Substitutions in an antibody Fv designed against a Buchnera aphidicola Mur ligase domain-containing protein

Target sequence: MNTINIKTHNFFKKKSFNNIHFIGIGGSGMNGIALILLQLGYKISGSDILKTEITKKLIKLGAIVYFNHSKKNIKNIDLIVISSSISLNNEEIIEGKKKKFLYY

Starting Fv: VH: QVQLQQSGPRLVRPSQTLSLTCAISGDSDTSISKSWSWIRQSPSRGLEWLGRTPLVDGWVNDYAVSVKSRITVNPDTSRNQFTLQLNSVTPEDTALYYCARAGRLTRGGPFTIIYWGQGTLVTVSS VL: QSALTQPASVSGSPGQSITISCTGTSSNIGGYGYVSWYQQHPDKAPKVLLYENSKRPSGVSSRFSGSKSGNTASLTISGLQAEDQADYHCSSQTAPVIYVFGGGTKLTVL

Co-folded model of the target and the binder:
């Protein structure tokens, strides 16, 4: 776990990815990365249609979580992280076209 | 309330290691993210952030470029404290040293330095 | 030598407004750029006055306001009072937990 945290921090720091938005933030795998980045001090936002204990934990640790998918959710974002299960017609993907994507 | 209590020697000779400890008390909410820093102040350079630890076992520290080759911040989660070690000091390292806590004041926001220790004046002189 | 440039001193009379500038670069104020301001009275630790460019913590007077444009941040103190006589420090983040500071400004209330 320590090696993964170090690699993750160094990757995001080297790329200057400071403000990260997760589409499907409560999803398996996505929430793990978001939790690590939150504790490392990154600015995290995300969207998901379901309110869960995981999204509640993310909010408590300092994330902004939107329980919809709207182009209005994309504000001052350096990187958008997208679950492979999210439709390409998603408003947030369309709004975020000019941003870098990292599929998970 | 959160209190940061500093300790360590006030006089260090050139070429030696400056070592300070910050003990944390009154910080009862373990469910929020925090960052613990060392900051120094001198008449010539003003305030200067040196480095930080999340104070979590096995996590990553960050250091200012200007001191990165000489600094270590050592977390001690079992004693709820953290230390500064600054190697190979010179008289230019003479300063008032603070430990400090940062946290998020706004959901989705950055870590802001809020709580400061009392300060320790360290003189580097032969 | 400070990463951010502040005037060394400013002065004003009671009741006046004054502004303290803090100038950086695109790698700090103009970039990631979350600016905080700290007030420091003699022999005391700094106290956060403003954060996230313009937000006030609970207990800080609305006489203190902040703004940021391009590479420059500003602290404005309206209705200047004797107790405002202190040193004022700006800081900016260059990354989530990486900070740089200005050299500080001594405010004298005449």
């Amino acid at each position: 776990m320590n090696t993964i945290n170090i690699k993750t921090h160094n990757f995001f720091k080297k790329k200057s990815f400071n403000n990260i938005h997760f589409i499907g933030i409560g999803g398996s795998g996505m929430n793990g990365i978001a939790l690590i980045l939150l504790q490392l001090g990154y600015k995290i936002s995300g969207s998901d249609i379901l309110k869960t204990e995981i999204t509640k934990k993310l909010i408590k640790l300092g994330a902004i979580v939107y329980f919809n998918h709207s182009k209005k959710n994309i504000k001052n974002i350096d990187l958008i992280v997208i679950s492979s299960s999210i439709s390409l017609n998603n408003e947030e993907i369309i709004e975020g076209k000019k941003k870098k994507f990292l599929y998970y | 309330q959160v209190q940061l209590q500093q300790s360590g020697p006030r006089l260090v000779r050139p070429s030696q290691t400056l070592s300070l400890t910050c003990a944390i008390s009154g910080d009862s909410d373990t469910s929020i993210s925090k960052s613990w820093s060392w900051i120094r102040q001198s008449p010539s350079r003003g305030l200067e952030w040196l480095g930080r630890t999340p104070l979590v076992d096995g996590w990553v520290n960050d250091y200012a470029v200007s001191v990165k080759s000489r600094i270590t911040v050592n977390p001690d989660t079992s004693r709820n404290q953290f230390t500064l070690q600054l190697n190979s000091v010179t008289p230019e390292d003479t300063a008032l040293y603070y430990c400090a806590r940062a946290g998020r004041l706004t959901r989705g926001g950055p870590f802001t330095i809020i709580y400061w220790g009392q300060g320790t004046l360290v003189t580097v002189s032969s | 030598q400070s990463a951010l440039t502040q005037p060394a001193s400013v002065s004003g009379s009671p009741g006046q407004s004054i502004t303290i500038s803090c100038t950086g670069t695109s790698s700090n104020i103009g970039g990631y750029g979350y600016v905080s301001w700290y007030q420091q009275h003699p022999d005391k630790a700094p106290k956060v006055l403003l954060y996230e460019n313009s937000k006030r913590p609970s207990g800080v007077s609305s006489r203190f306001s902040g703004s940021k444009s391009g590479n420059t941040a500003s602290l404005t103190i309206s209705g200047l009072q004797a107790e405002d006589q202190a040193d004022y420090h700006c800081s900016s983040q260059t990354a989530p937990v990486i900070y740089v500071f200005g050299g500080g400004t001594k405010l004298t209330v005449l």

The site centred on target L38 to K43. VH R52 hydrogen-bonded to the backbone of target L40, and VH R104 to that of L38 and Y42, while VH D62 engaged target H9 and K13. Numbering is sequential along each chain, and Fv residues are marked VH or VL. All structures and effects were computed, and none was confirmed by experiment. Each variant was compared with the reference, the best design up to that point.

VH D57N, R104T and F111L were combined. VH D57 had no stable contact, VH R104 touched target G62 besides its backbone bonds, and VH F111 lay against target G41. The variant was predicted to be strongly affinity-reducing. No reliable pose emerged; threonine probably could not reach arginine's partners, although no substitution was isolated.

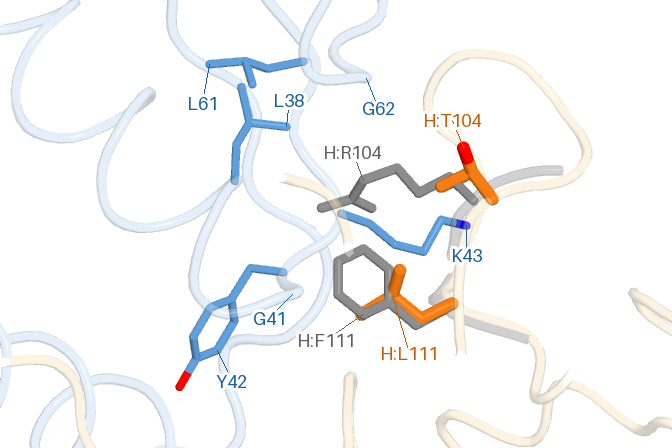
VH R104T and F111L overlaid on the reference pose near target L38, G41, Y42 and G62, with old side chains gray, new ones orange and target residues blue. Each close-up shows one of several predicted models, with close polar atoms joined by dashes; the discussion ignores those that don't recur across predictions.

VL Y32G removed a ring resting against target N18. The computed binding verdict was neutral. Glycine only grazed N18, but a new salt bridge between VL E52 and target K43 may have compensated.

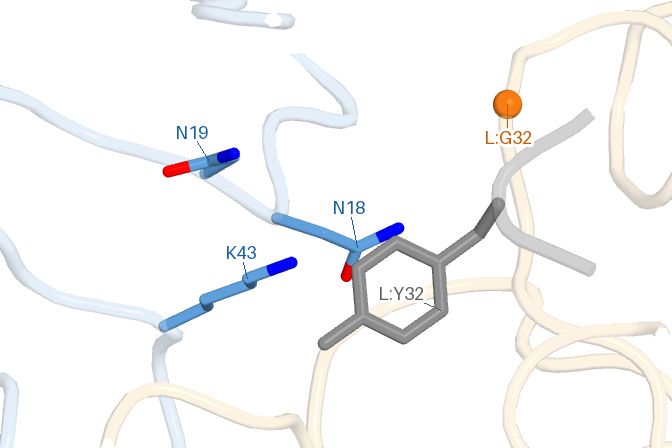
VL Y32G beside target N18, N19 and K43.

VH P54L replaced a CDR-H2 proline that brushed target Q39. In the model, it left the Fv far better at binding, and the variant became the reference. Leucine settled against target L40, as did VH V56 and V60, while VH W59 left target I36, Q39 and L40. The loop probably fitted this largely hydrophobic helical surface better.

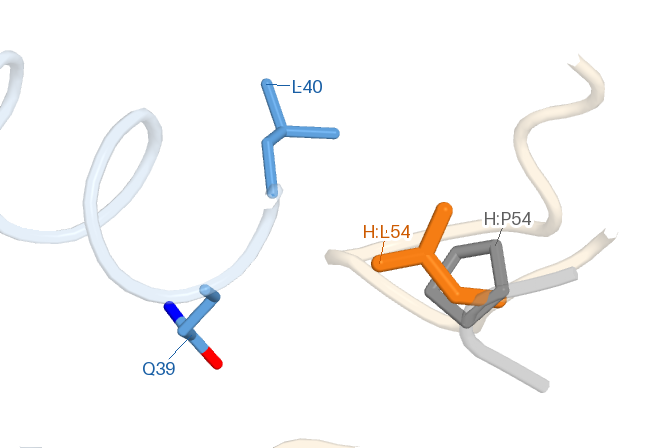
VH P54L beside target Q39 and L40.

VH S33V altered a serine at the fringe of target L38, Q39 and L61. The predicted call was unchanged binding. Valine met Q39, but VH R107 lost its hydrogen bond to the target A63 backbone, perhaps cancelling any gain.

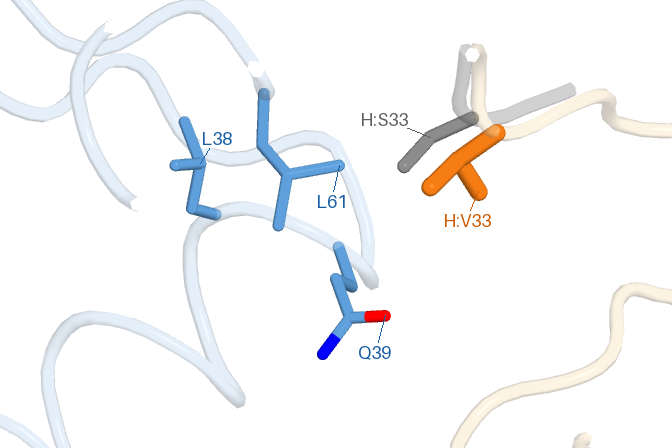
VH S33V with target L38, Q39 and L61.

VH G108T replaced a glycine whose backbone hydrogen-bonded to that of target G62. The substitution was modelled as affinity-neutral. Threonine lay against target I64, possibly offsetting the loss of that bond and of neighbouring contacts with target G62 and A63.

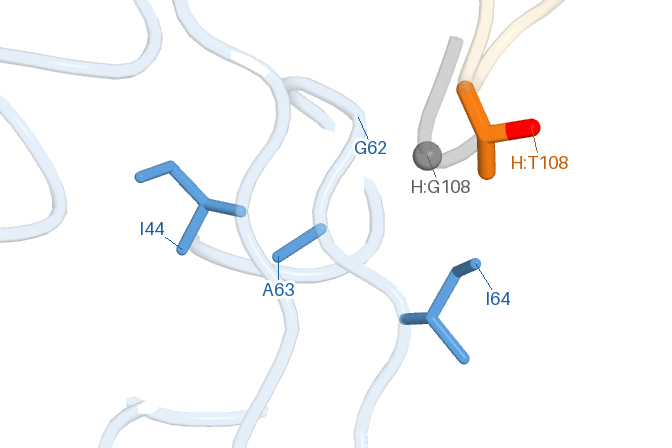
VH G108T near target G62, A63 and I64.

VL Y32G, Y34D and Q93H came together. In the reference, VL Y32 touched target N76 and D78, VL Y34 touched target K43, and VL Q93 had no consistent partner. The predicted verdict was favorable, and all three were carried forward. Aspartate formed a salt bridge with K43, the glycine backbone hydrogen-bonded to the same lysine, and histidine skimmed target G41. The backbones of VL G31 and A95 also bonded to target N18, while VH R107 lost two hydrogen bonds. Charge pairing plausibly helped, but the gain belonged to the set.

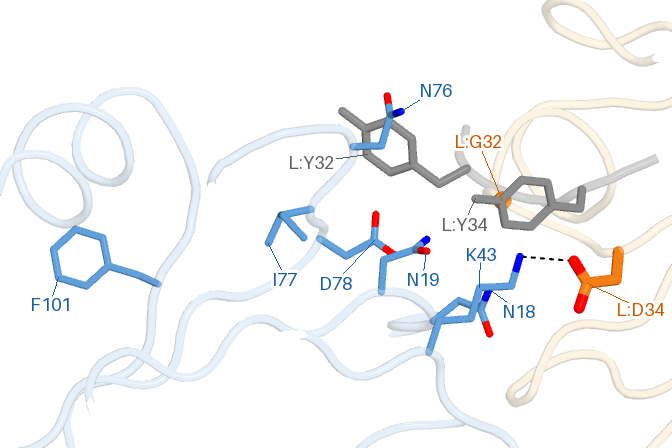
VL Y32G and Y34D near target N18, K43, N76 and D78.

VH F111S removed the ring covering target G41. In the model, the Fv appeared far worse at binding. Serine made no lasting contact. Glycine leaves its backbone open to a broad nonpolar ring, and a small polar group probably could not fill that space.

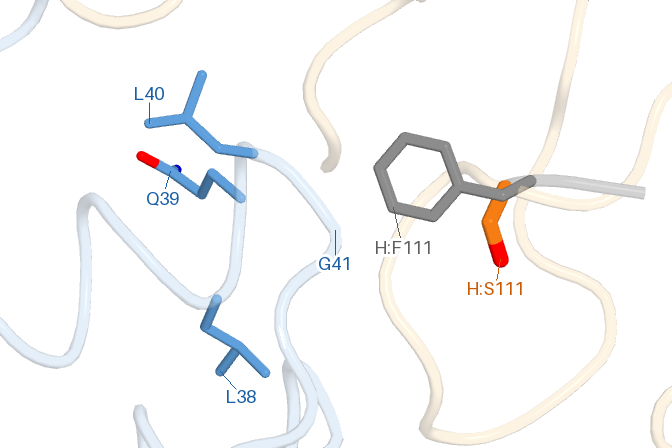
VH F111S beside target L38 to G41.

VL T94L replaced a threonine lying against target N18. The prediction was sharply reduced binding. Leucine still touched N18, but VL G31 and P96 lost their contacts there, and the proline gained one with target H9. A purely hydrophobic side chain may have unsettled this polar patch.

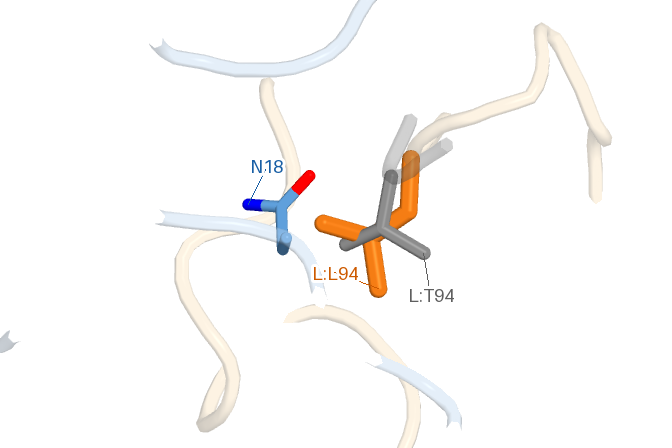
VL T94L beside target N18.

VH D29I changed a CDR-H1 aspartate with no persistent target contact. It was predicted to be affinity-enhancing and joined the reference. Isoleucine found no partner either, and the bond from VL G31 to target N18 disappeared, so the contacts did not explain the gain.

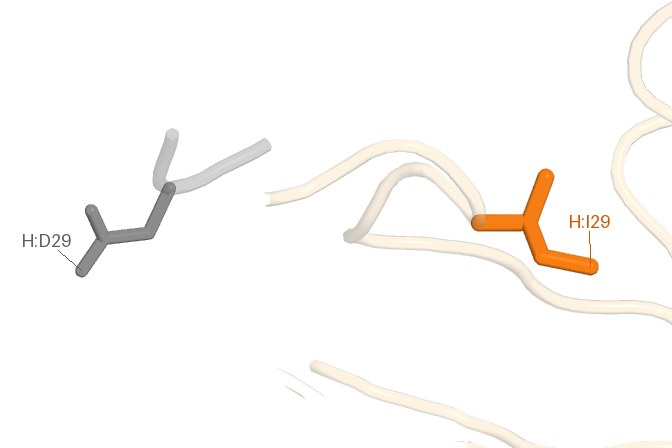
VH D29I, with the previous Fv overlaid on the new pose and no target residue near enough to draw.

VH S33R, R107G and P110E were combined. The serine had skirted target Q39 and L61, the arginine lay across target I59 and G62 to I64, and the proline touched target K43. The computed verdict was unfavorable. The pose shifted: the new arginine met L61, glutamate grazed Q39 and L61, glycine held no contact, and VH R104 lost its bonds to the target backbone. Removing the long VH R107 side chain may have loosened CDR-H3, though its share was not separable.

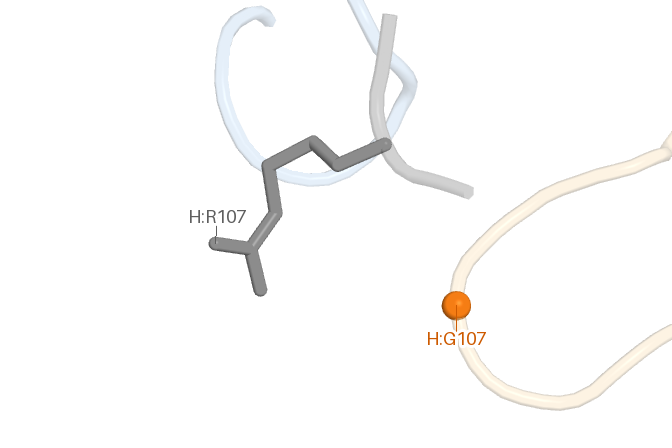
VH R107G, with the previous Fv overlaid on the new pose and no target residue within drawing range.

VL V97N replaced a valine resting on target H9 and K13. Modelled binding was no better or worse. Asparagine kept neither contact, suggesting that they contributed little.

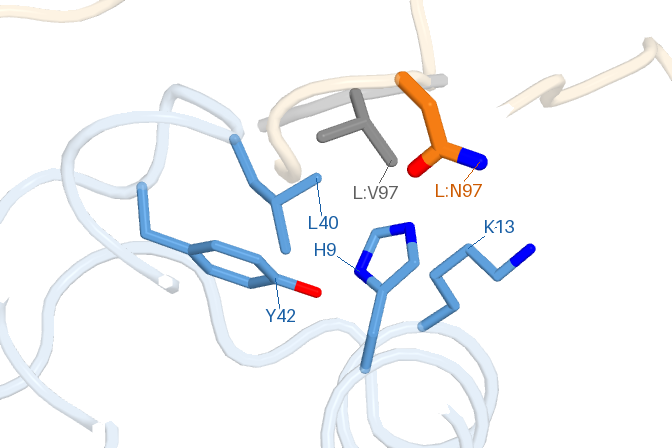
VL V97N near target H9, K13, L40 and Y42.

VH P110S altered the proline beside target K43. The predicted call was no change in binding. Serine kept that contact, and hydrogen bonds appeared from VH R104 to the target L61 backbone and from VL H93 to target N18. The proline ring seemed dispensable.

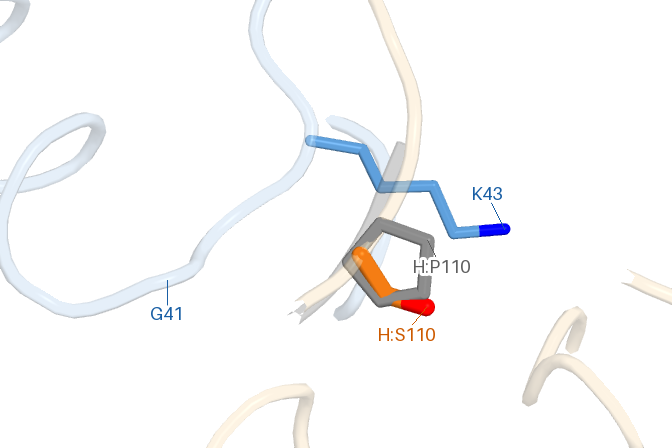
VH P110S with target G41 and K43.

VL G31S enlarged a residue in marginal contact with target N18 and D78. It was computed to be affinity-neutral. Serine remained equally peripheral, presumably too distant to add a useful bond.

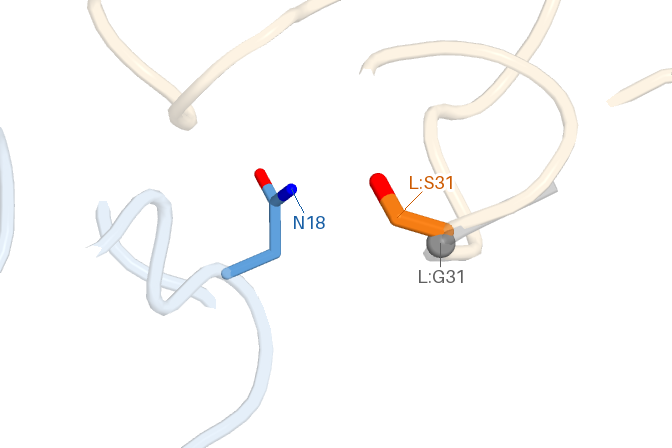
VL G31S beside target N18.

VH I32D, L54I and G58D came together. The isoleucine had brushed target Q39 and L61, the leucine rested on target L40, and the glycine grazed target N2. The predicted verdict was neutral. VH D32 skimmed L61, VH I54 retained L40, and VH D58 hydrogen-bonded to the target M1 backbone, while VH F111 lost touch with L40. Keeping an aliphatic residue at VH 54 probably preserved the fit.

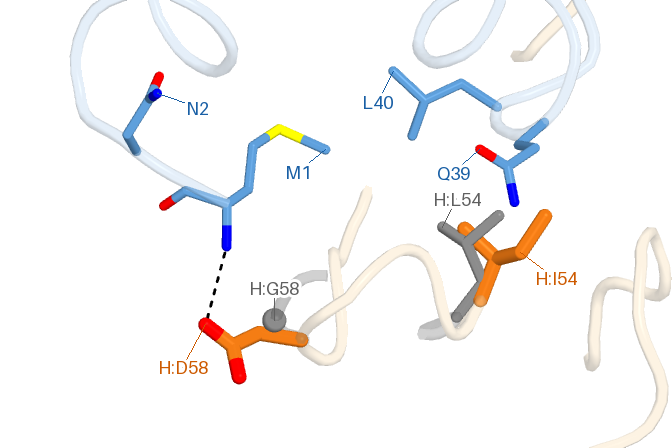
VH L54I and G58D near target M1, N2, Q39 and L40.

VL T94K replaced a threonine that, in this reference, made a backbone hydrogen bond to target S16. In the model, the Fv bound about as well as before. Lysine only brushed target N18, and VL A95 gained contact with target K43. Its flexible, polar side chain may have suited these surroundings better than leucine had.

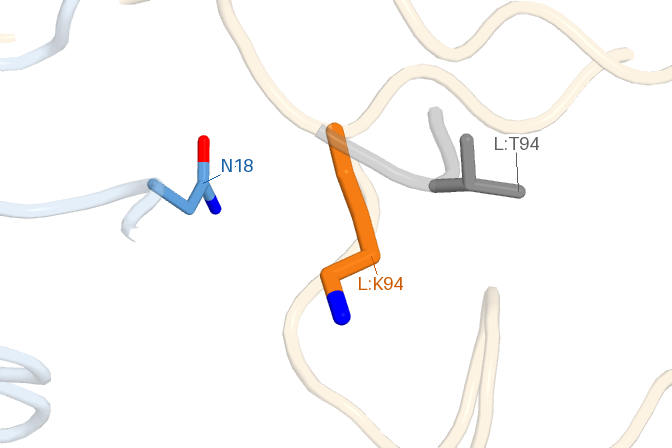
VL T94K near target N18, with the previous Fv overlaid on the new pose.

VH S33G removed the side chain bordering target Q39 and L61. No effect on binding was predicted. Glycine made no stable contact, while VH I32 met Q39, consistent with a minor role for the serine.

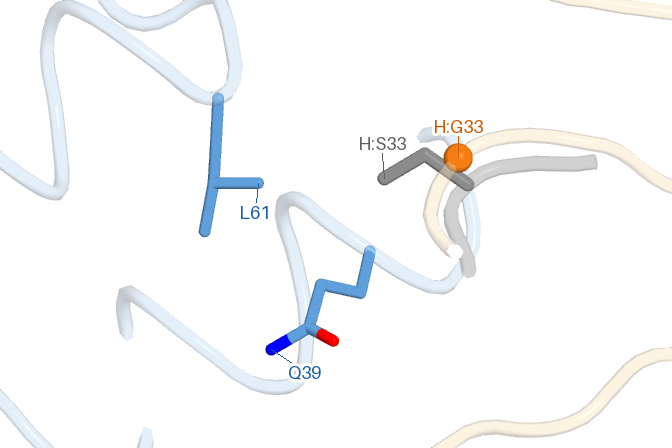
VH S33G with target Q39 and L61.

The best design carried VH D29I and P54L with VL Y32G, Y34D and Q93H. Its interface was confidently modelled, and it was predicted to bind far better than the starting Fv.

Final Fv: VH: QVQLQQSGPRLVRPSQTLSLTCAISGDSITSISKSWSWIRQSPSRGLEWLGRTLLVDGWVNDYAVSVKSRITVNPDTSRNQFTLQLNSVTPEDTALYYCARAGRLTRGGPFTIIYWGQGTLVTVSS VL: QSALTQPASVSGSPGQSITISCTGTSSNIGGGGDVSWYQQHPDKAPKVLLYENSKRPSGVSSRFSGSKSGNTASLTISGLQAEDQADYHCSSHTAPVIYVFGGGTKLTVL

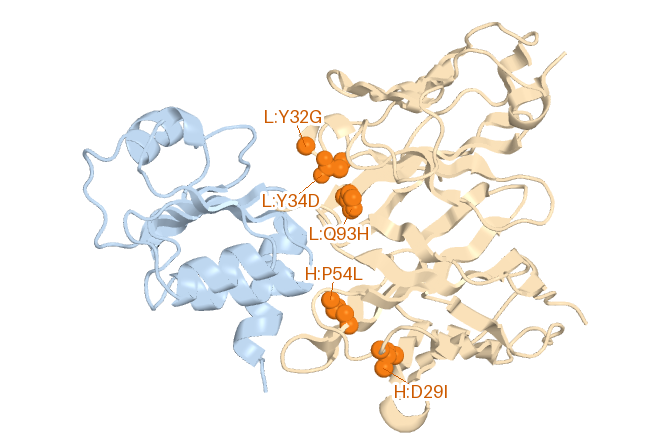
The final complex, with the target pale blue, the Fv pale orange and side chains differing from the start as orange spheres.

Overall, the predictions favored nonpolar cover for target L40 and G41, from an aliphatic residue at VH 54 and phenylalanine at VH 111. Around this core, the best design kept arginines at VH 52 and 104 to bond with the target backbone, VH R107 across target I59 and G62 to I64, and VH D62 against target H9 and K13. Aspartate at VL 34, facing target K43, was favored together with VL G32 and H93, and isoleucine at VH 29 helped for no evident reason. Single substitutions at VH 33, 108 and 110 and VL 31 and 97 changed little. The predictions argued against a small polar residue at VH 111, leucine at VL 94, and combinations that removed either CDR-H3 arginine at VH 104 or 107.